Minibinder swaps against a DUF892 family protein

One arginine on the target, a DUF892 family protein from Pseudomonadota, drew a cluster of the starting binder's acidic residues into salt bridges. Beside it, a largely hydrophobic helical surface received the two helices of the 66-residue minibinder. All structures and binding outcomes here were computed, not measured.

Target sequence: MANNTNKQHETMVKWLRDLHATERGAADTLDRLAERLGRHPQLVTRLQQHWREKEEQIRAIEANLKRLNADPSRVKDTATRFKSLMDTFATVVASDEPVKDCLTLYALKHYEIASYIALATAARELSDAEITSMCERHLEQDRAMTEFLGTQLAEVTLDNLRP

Starting binder: NEEEEEERKREIKEKIVESALDILGAFMKAYEEKKKNGELDEEDSEMMRMFALALIAGVYDVNKKI

Folding the sequences together gives this model.
């Protein structure tokens, strides 16, 4: 029983580190795409609003990592690894197409939602109310943004198909 | 009219799928390049696979709603 709880705790902390890295990458992506999507001002405004939500989300994740005594070097290493993968992907795609920009962000949102669902499940099993509550708040924000992106993806695509 | 709207929806869905396939192709190219250079460990490979799955899930979700 104690050994199983320790493994569950280590998994939760690992997923929290992974999520922290993901959200830092998402914030960078939002910032980059807001600069490239200037022909879609309503989308840019919502991206900037969501960027501020991401900053608050990152601070909440960091507070929980600190509460759980997560190793700062492991946190930094995870973030660096994620950024390296994303930079490599951006180099290969070499895209300036709004459909692909929106689709990349939309995919990232689905990855974030899945990550929060997994983390919330682990946090509930361990009776960690702070992480459970955090995940519920962040999921609400990310699901709303994902739904908005879905509506915008159709419009951006239609604009791409009609000169 | 409704026939024109349905044709437009089909065109949108097809463009989204084409764009997703382009992204996946670029992603697989980056994956293969890193693997060839010995730059992928198991955690890197897992992150790349999960993002690819998220893209596929996202395309399925949005195209169902259009």

Each candidate carried a single swap in the binder and was compared with the current lead, initially the starting design.

1. D to E at position 44 altered a helix 2 residue that touched the target's L85 and formed a salt bridge with its R81. This variant was predicted to bind more tightly and became the current lead. E44 kept those contacts, and binder E43 gained a salt bridge to target K14. The longer side chain may have let the acidic cluster settle more comfortably.

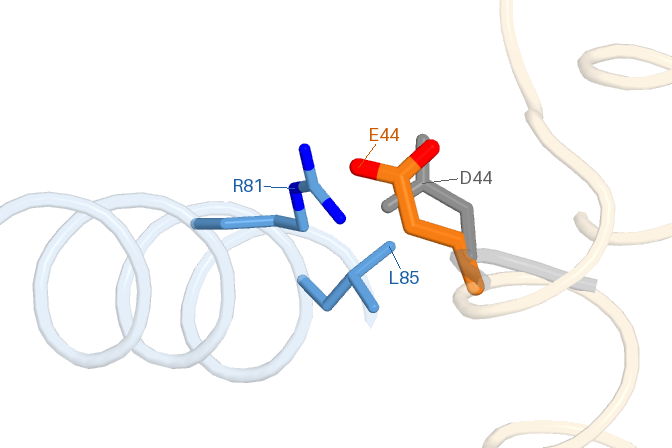
D to E at position 44 beside target R81 and L85, with the old side chain gray, the new one orange and target residues blue. These views use one predicted model apiece and draw its polar contacts as dashes; some don't hold up in repeat predictions, and the text doesn't count them.

2. A to S at position 54 added a hydroxyl to a helix 2 residue resting against target Y111. Predicted affinity was neither gained nor lost, and the swap was not kept. Serine also reached target A107 and H110 but made no hydrogen bond, so its hydroxyl apparently contributed little.

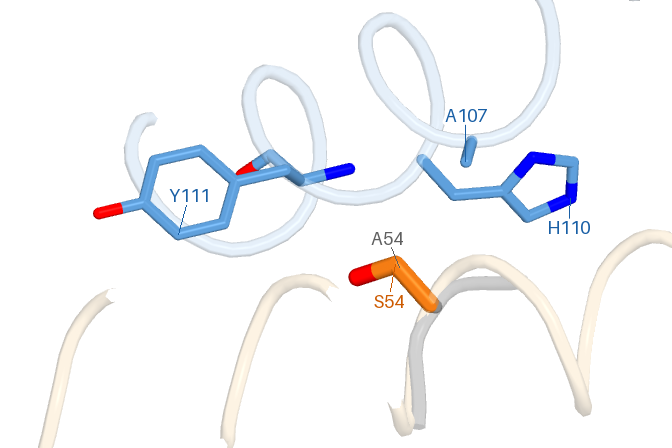
A to S at position 54, with target A107, H110 and Y111.

3. E to D at position 43 shortened a helix 2 residue that bridged to target K14 and R81 while lying near the like-charged D18. The modelled hold on the target was essentially unchanged, so the lead stood. Aspartate kept only the K14 bridge; escaping repulsion from D18 may have offset the loss of R81.

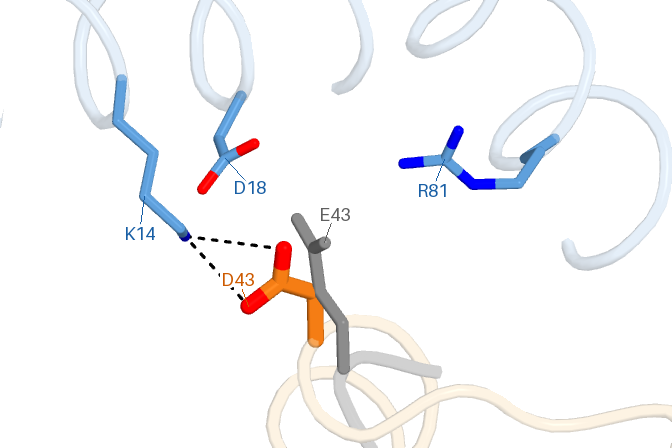
E to D at position 43, with target K14, D18 and R81.

4. A to I at position 26 enlarged a helix 1 residue that touched target V92. This candidate roughly matched the current lead in predicted binding and was set aside. Isoleucine added contact with target T91, while binder K34 lost target T88. Extra hydrophobic bulk here seemed to bring no net benefit.

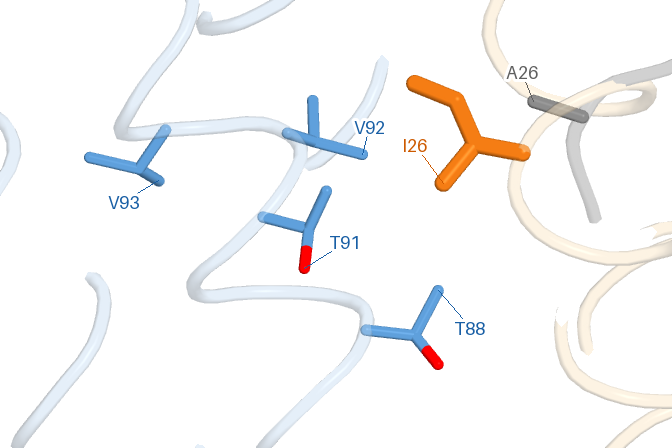
A to I at position 26, with target T88, T91, V92 and V93.

5. A to G at position 26 removed the methyl group that met target V92. Computed binding came out stronger, and this candidate became the current lead. Glycine only grazed V92, but binder K34 and E44 gained hydrogen bonds to target T88 and S84, respectively. Binder E43 also moved away from target K14 and D18. Glycine usually destabilizes helices, so the benefit may have come from a slight reseating of the binder.

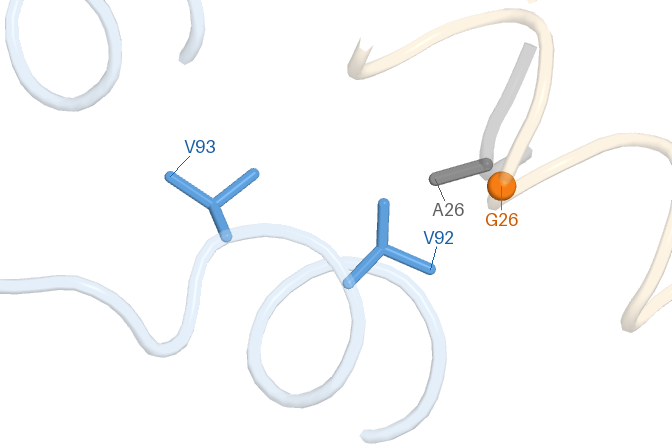
A to G at position 26, with target V92 and V93.

6. A to I at position 54 replaced an alanine that by then touched target H110 and Y111. The variant was expected to bind less strongly and was dropped. Isoleucine added target A107, but binder D61 lost its hydrogen bond to target Y106, and binder F51 lost target F89. Branching so close to the backbone may have nudged helix 2 out of place.

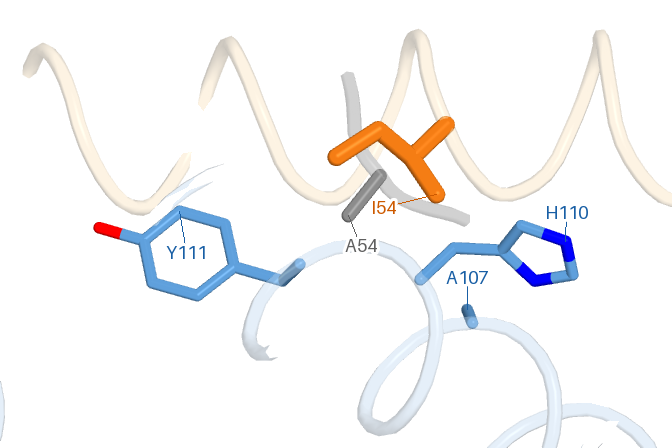
A to I at position 54, with target A107, H110 and Y111.

7. A to H at position 54 put a polar ring where alanine met target H110 and Y111. The prediction was for looser binding, so alanine stayed. Histidine touched the same residues, while binder F51 lost target Y111 and binder D61 lost a hydrogen bond to H110. A rigid ring probably fitted poorly against the target's own rings.

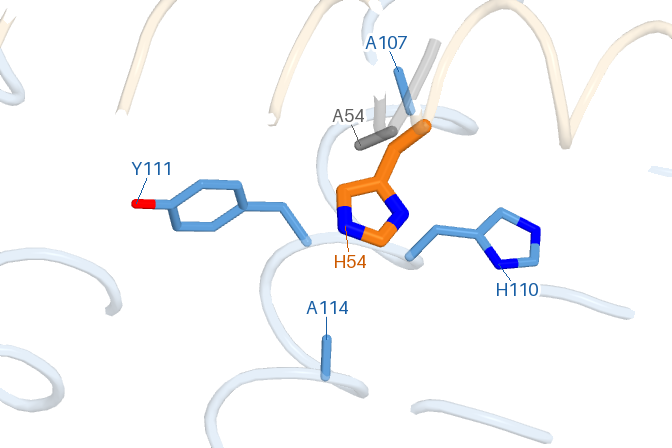
A to H at position 54, with target A107, H110, Y111 and A114.

8. F to R at position 27 exchanged a helix 1 aromatic residue lying against target T88 and F89. Much predicted affinity was lost, and the swap was discarded. Arginine retained only F89, and the hydrogen bonds from binder K34 and E44 disappeared. It likely brought an unpaired charge into a patch better served by a nonpolar ring.

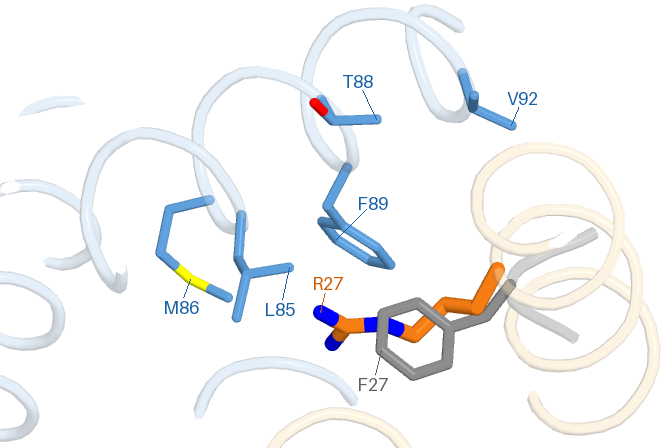
F to R at position 27, with target L85, M86, T88, F89 and V92.

9. F to H at position 51 changed a helix 2 residue nestled among target L85, M86, F89, A107, L108 and Y111. The modelled hold loosened sharply, and the lead was retained. Histidine touched only target F82 and Y111. The smaller, polar ring presumably left this hydrophobic pocket underfilled and its own nitrogens without partners.

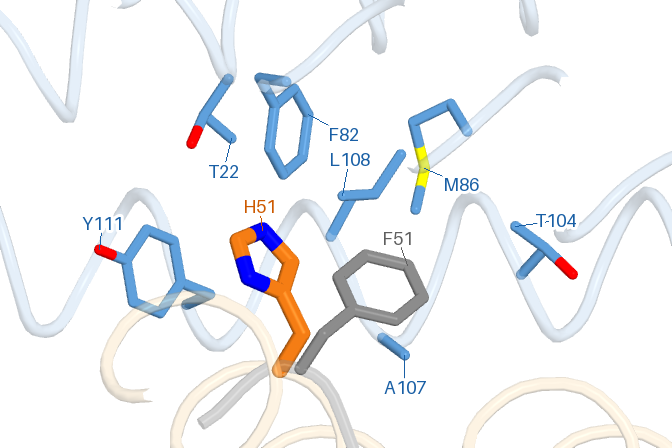
F to H at position 51, with target F82, M86, A107, L108 and Y111.

10. M to L at position 47 replaced a helix 2 residue lying along target R81 and F82. This candidate underperformed the current lead in predicted binding and was not kept. Leucine held F82 and gained target L85 and Y111, but left R81, and binder K34 and E44 lost their hydrogen bonds. Methionine's longer, unbranched chain seemed better suited to running alongside the arginine.

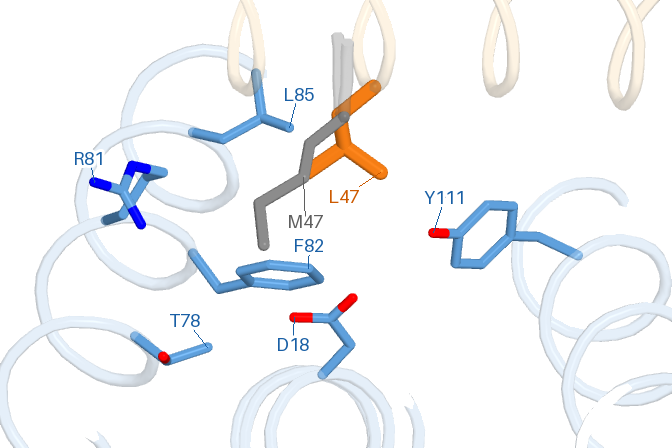
M to L at position 47, with target R81, F82, L85 and Y111.

11. A to L at position 54 again enlarged the residue facing target H110 and Y111. Computed binding came out about equal, so alanine remained. Leucine kept both contacts amid small gains and losses nearby. Since serine and leucine were tolerated while isoleucine and histidine were not, shape probably mattered more than size.

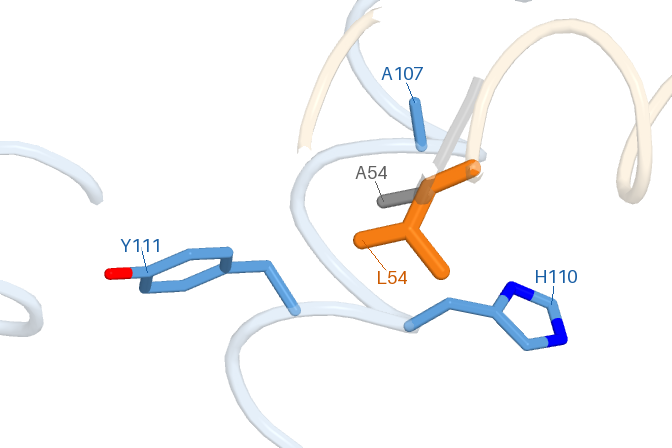
A to L at position 54, with target A107, H110 and Y111.

12. I to Q at position 16 altered a helix 1 residue seated against target L153 and T157. The variant was predicted to bind far less strongly and was dropped. Glutamine formed a hydrogen bond to T157 but lost L153, and the more distant bonds from binder K34 and E44 also went. The new polar contact apparently could not replace hydrophobic packing.

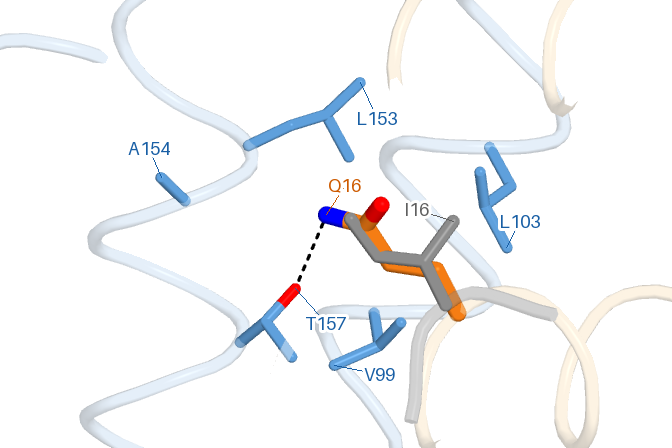
I to Q at position 16, with target L103, L153, A154 and T157.

13. I to L at position 23 reshaped a helix 1 residue touching target F89, V93, K100 and L103. The candidate was expected to bind about as well as the current lead, which stayed in place. Leucine kept only F89 from that set. The contacts did not explain why this cost so little.

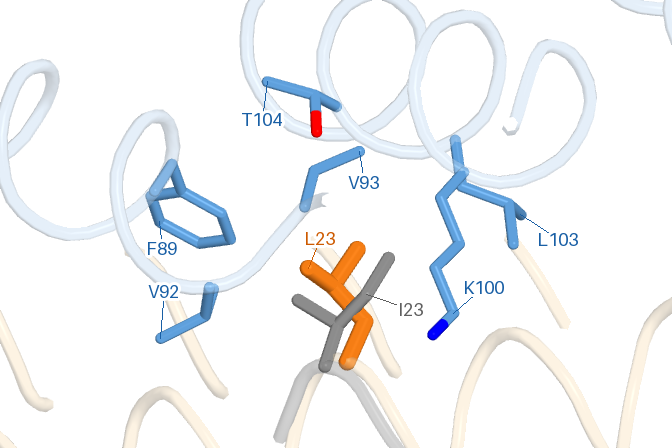
I to L at position 23, with target F89, V93, K100 and L103.

14. F to M at position 51 returned to the ring enclosed by target L85, M86, F89, A107, L108 and Y111. Predicted affinity was gained, and this candidate became the current lead. Methionine traded target M86 for F82 and kept the rest. Unlike histidine it preserved the nonpolar packing, and its flexibility may have let it follow the pocket more closely than phenylalanine.

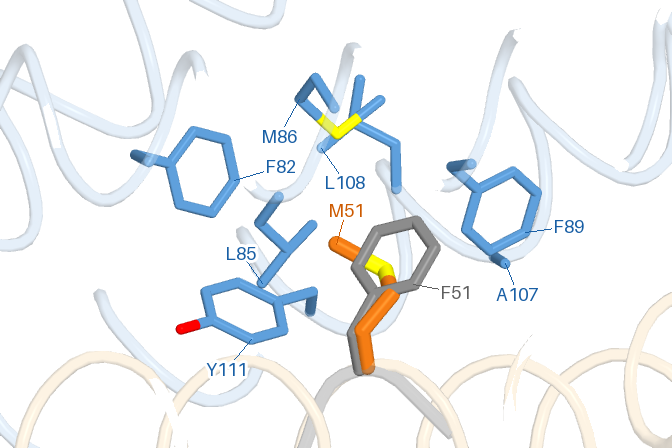
F to M at position 51, with target F82, L85, M86, F89, A107, L108 and Y111.

15. S to N at position 19 enlarged a helix 1 residue next to target K100. The modelled hold became much looser, so serine stayed. Asparagine added target V99, while binder F27 lost target T88 and the acidic cluster rearranged around target R81. A larger polar group may have crowded this spot, though the contacts alone did not account for so large a drop.

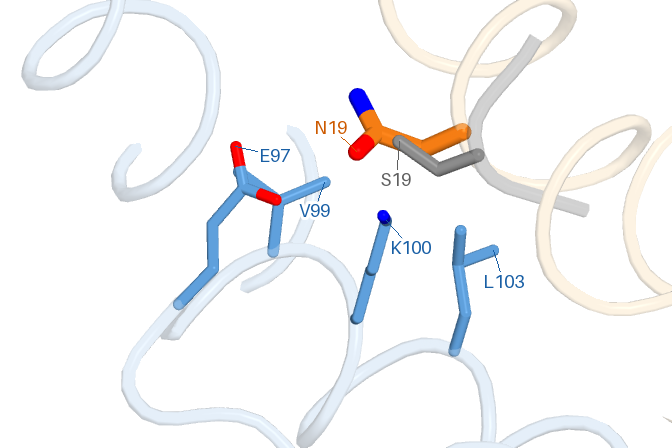
S to N at position 19, with target E97, V99, K100 and L103.

16. A to K at position 30 lengthened a helix 1 residue that only brushed target T88. This candidate was on a par with the current lead in predicted binding and was not adopted. Lysine leaned on T88 and other contacts were unchanged, suggesting an edge position with room for a long, charged chain.

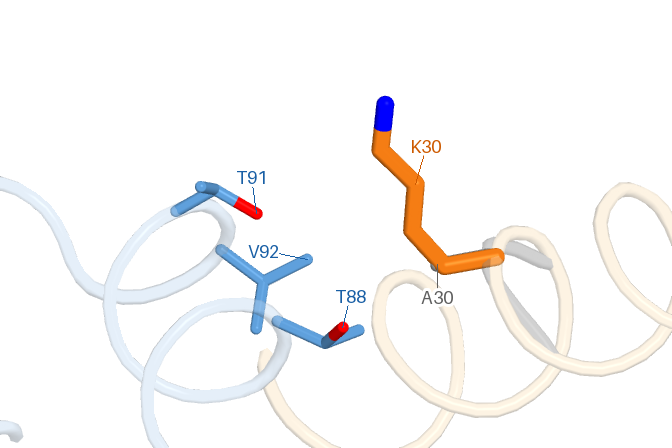
A to K at position 30, with target T88, T91 and V92.

17. R to K at position 8 changed a helix 1 residue resting on target L158. Computed binding came out about equal, and arginine was retained. Lysine made the same contact, which probably needed only the hydrocarbon stretch the two side chains share.

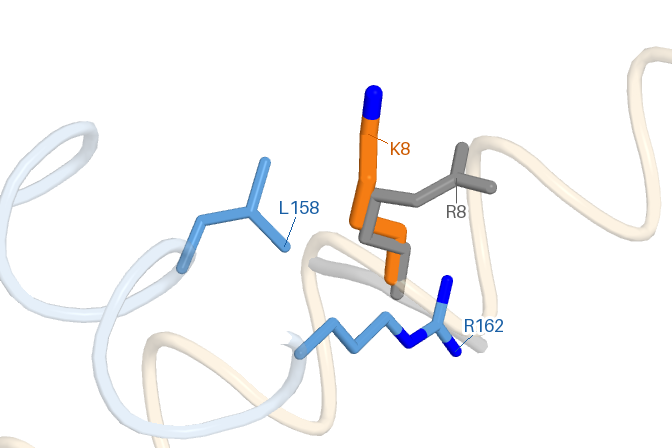
R to K at position 8, with target L158 and R162.

The best design overall was candidate 14, combining D to E at position 44, A to G at position 26 and F to M at position 51. It was predicted to bind far better than the starting design, with a confidently modelled interface.

Final binder: NEEEEEERKREIKEKIVESALDILGGFMKAYEEKKKNGELDEEESEMMRMMALALIAGVYDVNKKI

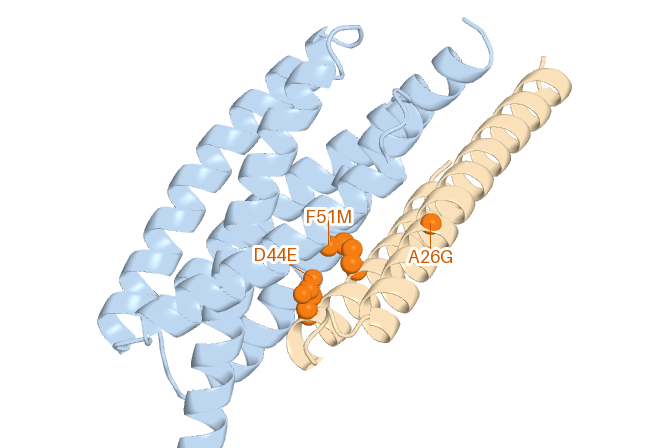
The whole final complex, with the target pale blue, the binder pale orange and side chains that differ from the start as orange spheres.

The predictions favored nonpolar side chains at the heart of the interface: binder M51 in the pocket lined by target F82, L85, F89, A107, L108 and Y111, binder F27 against target F89, and binder I16 against target L153 and T157. The polar or charged replacements tried at these positions were all costly. Near target R81, they favored methionine over leucine at binder position 47 and glutamate over aspartate at 44, within an acidic cluster that included binder D41 and E43.

Elsewhere on the binder, the predictions favored glycine at 26 and serine over asparagine at 19. Alanine sufficed at 54, where isoleucine and histidine were best avoided, and positions 8, 23, 30 and 43 tolerated the swaps tried. The hydrogen bonds from binder K34 and E44 to target T88 and S84 vanished in several weaker candidates and appeared worth preserving.